The target was a bacterial thioredoxin family protein, or possibly one domain of it. Its site comprised largely hydrophobic strands, together with the surrounding helices and several charged side chains.

Target sequence: MDAVSYPDRAVAELIANWLVPLRLTFGNPLHREMLRGLGALWTPTLWVLDRNGREFRRETGYLEPSDLHSVLSEGVALALVSSGRAPDAEQVLDRAIGHYDAVHGARNGSWAASLRYWRGAVGYLRSGDHVALDAWWDQVRLIDGNGPWARRCV

Starting sequence of the 66-residue minibinder: MSSKELLREYIDFAEEKDKKPGIVALVKLDDGEVYYPGKNGDVLLTDEELDELFEEYVEERERRRR

Computed backbone of the complex, before any changes:
């Protein structure tokens, strides 16, 4: 067990456990068929999709490894919830929070609030436990009470 | 075959090969790297590795059509 992992190792583990990687380009005729079916009319850098092309996350531009890990983790968690696997989604988000906090410090960095927002929401969908939800969403408000993620905590 | 059927078939191929859930990540459209190079210069999956995975699917698809 490696107690400390580089962000790219953590991303590799996330992909190995949960994701099918796919690279598409407009220059490849077979890829153009898939791009058309996904409704790709512009050039995103990153998507998380299910097998039917349903989109759960997208990001464009360069992402540092810890930000990439957070984006992918959120996409995986949402896809898991959508398929009725909320406990697995909680596990993914718990690991994502732990990894992001290890890199940035607790409740720091651009993804700290969104990770905690989703962790609260996913847990509540599974359990109906308002106390646990409020504890997670209190952390979101602590991070940035006037921010967009705190506003979603209603 | 519809575009959604093609995506589903690719995912099934990759899941069978690697025993993964059917969640697709990393749609990289042309230029740039989708994956961040590692702190030691490593890239998680190179463009070449991703292209090879898709070509393996194409080869298997053609083999099954015989």

All structures and effects on binding were computed rather than measured, and may be mistaken. Each mutant was made from, and compared with, the best design up to that point, termed the template. Substitutions always refer to the binder.

Predicted affinity fell with V27E+L44S. Neither this mutant nor the starting design could be placed reliably on the target, so contacts offered no explanation. Both substitutions replaced hydrophobic side chains, in the first strand and a loop respectively, which may have removed useful packing surface.

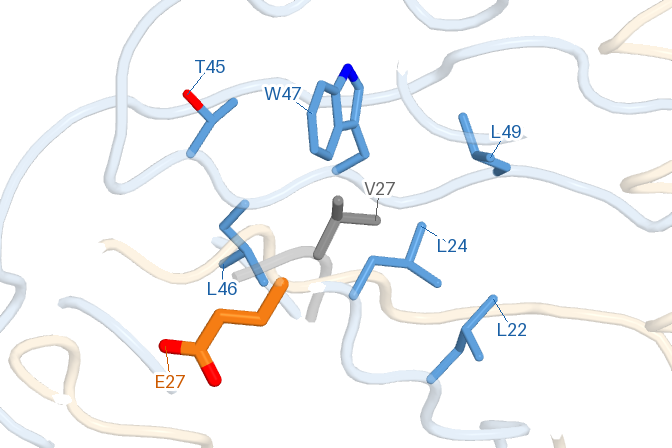
V27E near target L22, L24, W47 and L49, with the old side chain in gray, the new one in orange and target residues in blue. Each close-up shows one of several predicted models, with close polar atoms joined by dashes; the text follows the consensus of the predictions, so the two can differ.

L50K, in the second helix, was disfavored by the calculation. The binding mode remained uncertain, but this single substitution suggested that leucine suited the position better than a positively charged side chain.

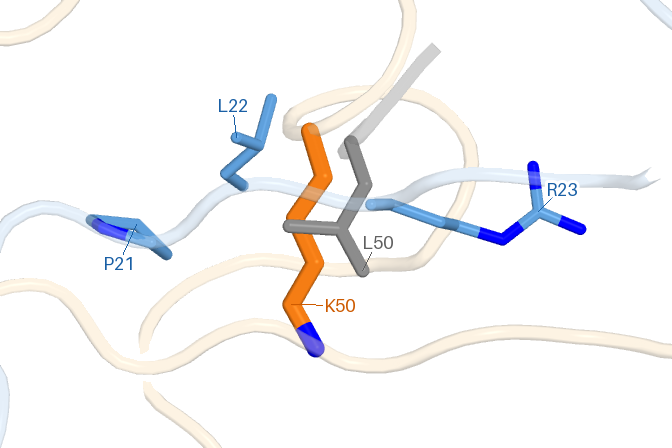
L50K beside target P21, L22 and R23.

The L26E+L29S mutant was predicted to bind worse, again without a dependable model of the complex. Making two leucines of the first strand polar may have cost hydrophobic packing, although their effects could not be separated.

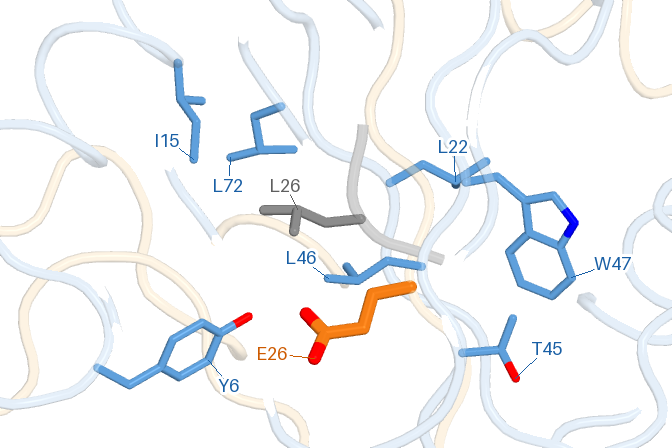
L26E among target I15, L22, L46 and L72.

With I23K+V24P, in the loop preceding the first strand, predicted affinity rose, and the mutant became the template. The binder now adopted a well-defined position. K23 hydrogen-bonded to the backbone of target A16 and lay against target N17, W18, L19 and V20. P24 rested on target L19 and A79 and shared a backbone hydrogen bond with target V20. Lysine offers a side-chain donor that isoleucine lacks, and proline may have stiffened the loop, but neither was tested alone.

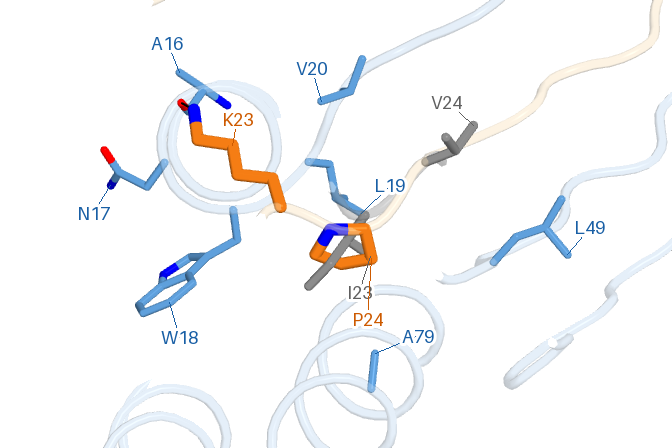
I23K+V24P with target A16 through V20, L49 and A79.

L7Q+L26I was expected to reduce affinity. In the template, L7 of the first helix contacted target L49, while L26 sat among target I15, L19, L46 and L72 and paired its backbone with target V20 and L22. The mutant had no clear binding mode. Polar glutamine or the different branching of isoleucine may have fitted these hydrophobic surfaces poorly.

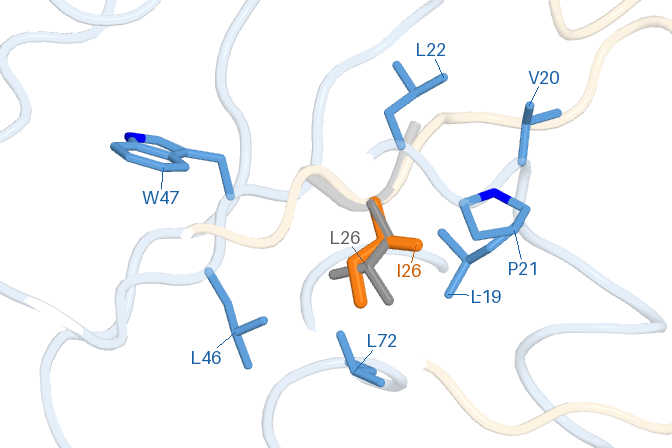
L26I surrounded by target L19, L22, L46 and L72.

The loop substitution E33D left predicted affinity essentially unchanged and was not retained. E33 had made no persistent contact, and D33 only grazed target R23, consistent with a peripheral position that tolerated either acid.

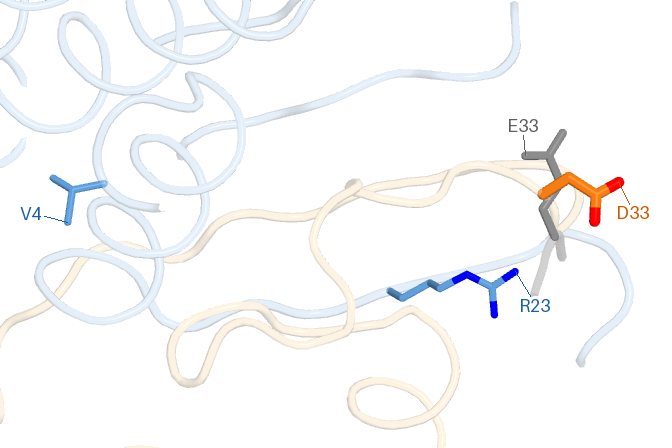
E33D near target V4 and R23.

For R8E+Y10I, predicted affinity decreased sharply. In the template's first helix, R8 hydrogen-bonded to target N52, while Y10 lay against target L22 and hydrogen-bonded to the backbone of target P21. The mutant could not be positioned with confidence. Glutamate might have relieved repulsion between binder R8 and target R51, but any such benefit was apparently outweighed.

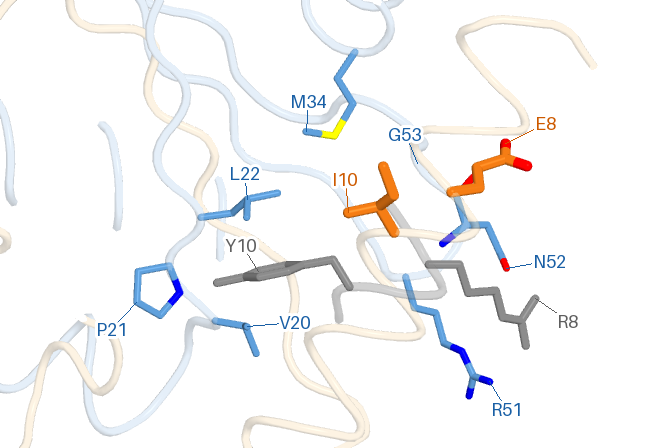
R8E+Y10I with target P21, L22, M34, R51 and N52.

K23F+V27E was strongly disfavored by the calculation, and its placement was uncertain. Phenylalanine could not supply the side-chain hydrogen bond from K23 to target A16. V27 had nestled against target L22, L24 and W47, where burying a carboxylate would probably be costly.

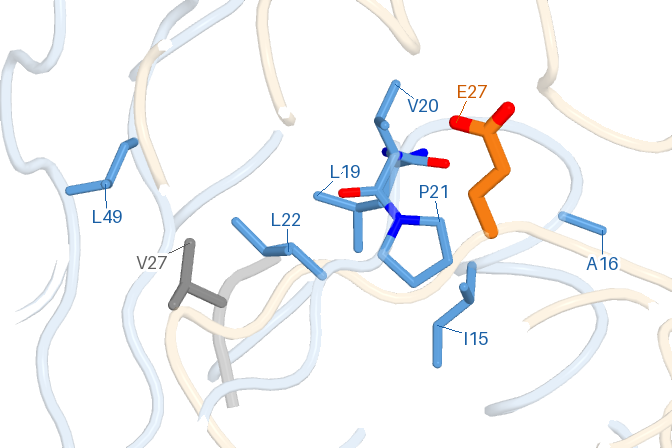
V27E superimposed on the template's pose, near target L19, V20, L22 and L49.

The V27P+K28Y mutant was predicted to bind much worse and gave no reliable complex. The template's strand had formed backbone hydrogen bonds on both sides, from V27 to target W47 and from K28 to target L22 and L24. Proline lacks an amide hydrogen and plausibly disrupted this pairing, masking any benefit of removing the K28 charge near target R23.

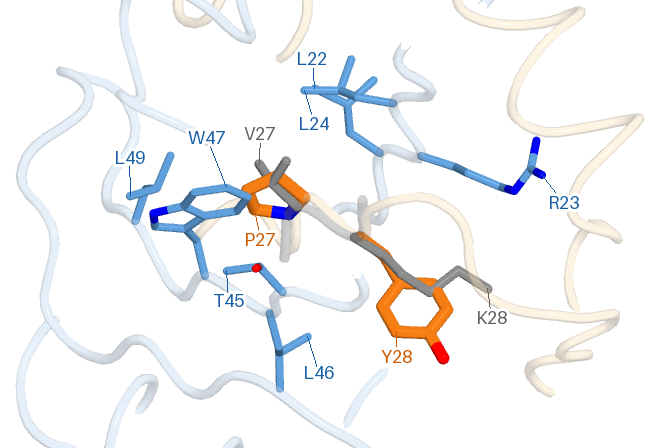
V27P+K28Y alongside target L22, R23, L24, L46 and W47.

Predicted affinity fell steeply with I11E+E33I. I11, in the first helix, had leaned on target R51, whereas E33 had no regular partner. Although glutamate might seem well matched to arginine, no trustworthy binding mode emerged, and the contacts did not explain so large a loss.

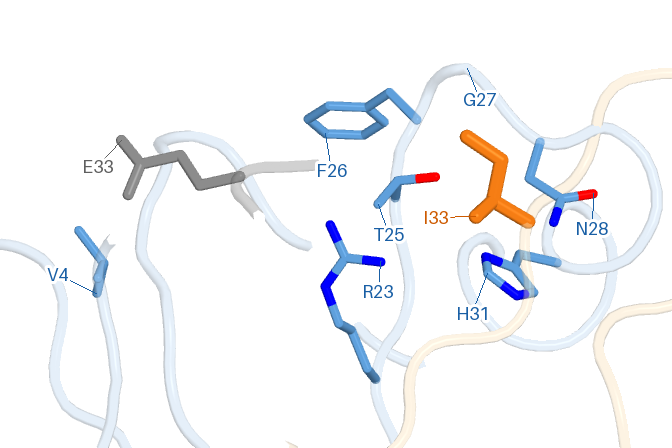
E33I superimposed on the template's pose, near target V4, R23, T25 and H31.

G32E+D51Q was expected to reduce affinity greatly. Both original residues engaged target R23, loop residue G32 through a backbone hydrogen bond and D51 through a salt bridge from the second helix. The mutant's interface was unresolved, but glutamine removed the charge, and glutamate may have strained a loop shaped around glycine.

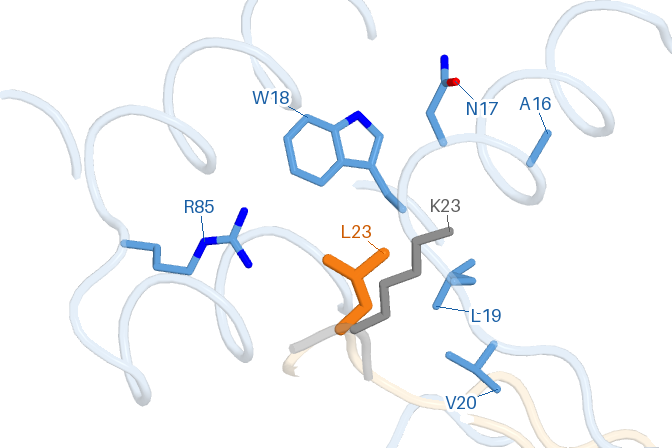
K23L from the separate Y10E+K23L mutant, near target A16 through V20 and R85.

The Y10E+K23L mutant, tested just before G32E+D51Q on the same template, was predicted to bind worse and could not be placed reliably. It exchanged the aromatic ring beside target L22 for an acid and removed the lysine donor to target A16. Either change could have contributed.

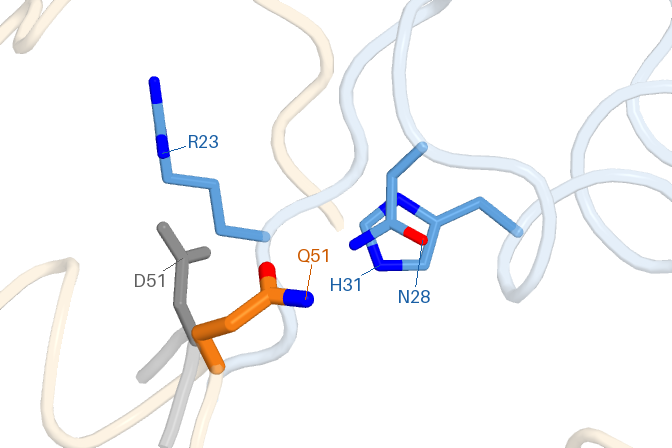
D51Q from the G32E+D51Q mutant, near target R23, N28 and H31.

S3T+D51L decreased predicted affinity and left the binding mode undefined. S3, early in the first helix, had touched target M34. As in the mutant containing D51Q, loss of the salt bridge to target R23 was a plausible cause, although position 51 was never changed alone.

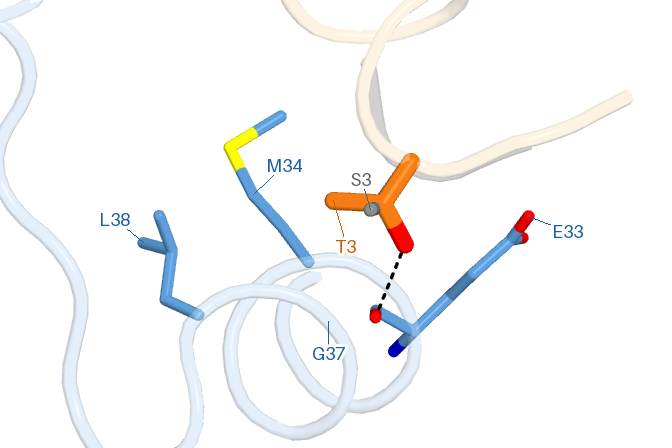
S3T beside target E33, M34, G37 and L38.

With L45M, predicted affinity increased greatly, and the substitution was carried forward. Loop residue L45 had no lasting target contact, and M45 only brushed target P21. Elsewhere, binder L7 gained packing against target M34 and L38, and binder R8 traded its hydrogen bond to target N52 for packing. Binder S3 lost contact with target M34, and binder Y10 lost its hydrogen bond to target P21. The methionine's own contact hardly explained the gain, which may have reflected a reseating of the first helix.

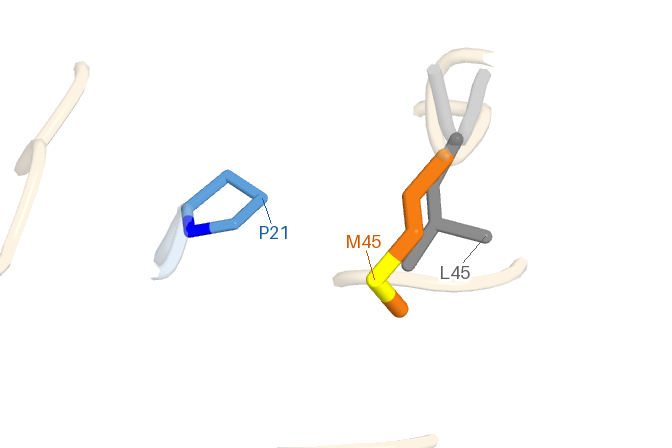
L45M next to target P21.

L6A+D18L, both in the first helix, was favored by the calculation and became the template. L6 had contacted target E33 and M34, of which A6 kept only M34. D18 had lacked a stable partner, whereas L18 packed against target P21. This new hydrophobic contact may have outweighed the losses, which included the contact of binder Y10 with target L24, but neither substitution was isolated.

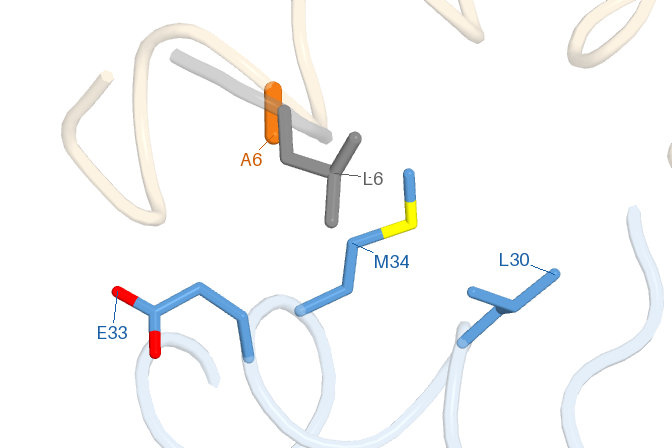
L6A near target L30, E33 and M34.

Predicted affinity fell for A6F+D30Y. F6 reached target L30 as well as M34, and Y30 lay against target P44 and L46. However, the salt bridge from loop residue D30 to target R23 disappeared, as did its backbone hydrogen bond with target L24. The added aromatic packing apparently did not compensate.

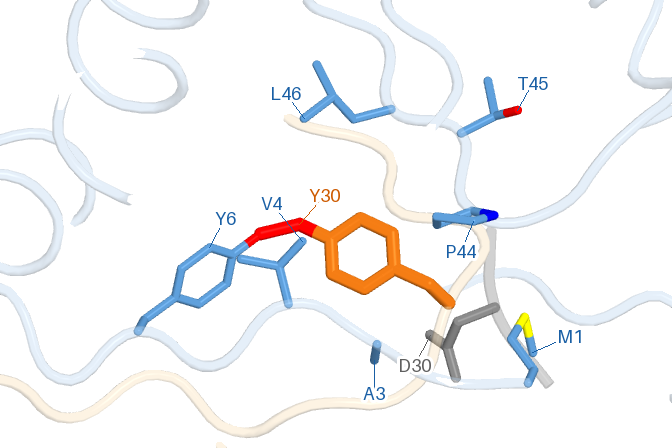
D30Y near target V4, P44, T45 and L46.

The best design overall therefore carried L6A+D18L+I23K+V24P+L45M and was predicted to bind far better than the starting design.

Its sequence was: MSSKEALREYIDFAEEKLKKPGKPALVKLDDGEVYYPGKNGDVLMTDEELDELFEEYVEERERRRR

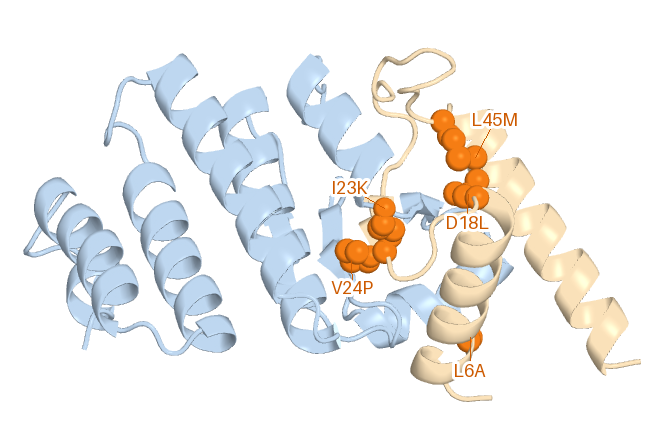
The final complex, with the target in pale blue, the binder in pale orange and side chains differing from the start as orange spheres.

Taken together, the predictions favored a binder strand paired with the target through the backbone of residues 25 to 29, with hydrophobic side chains at L26, V27 and L29. They favored K23 and P24 together in the preceding loop, and acidic D30, D47 and D51 around target R23, with leucine retained at binder position 50. In the binder's first helix, A6, L7, Y10 and L18 supplied nonpolar packing, while D12 and E15 complemented target R51. Methionine was preferred to leucine at position 45, for reasons that remained unclear. The calculation disfavored mutants that put polar residues or proline at the strand's hydrophobic positions, replaced Y10 or K23, or removed acidic partners of target R23, although this evidence came from paired substitutions.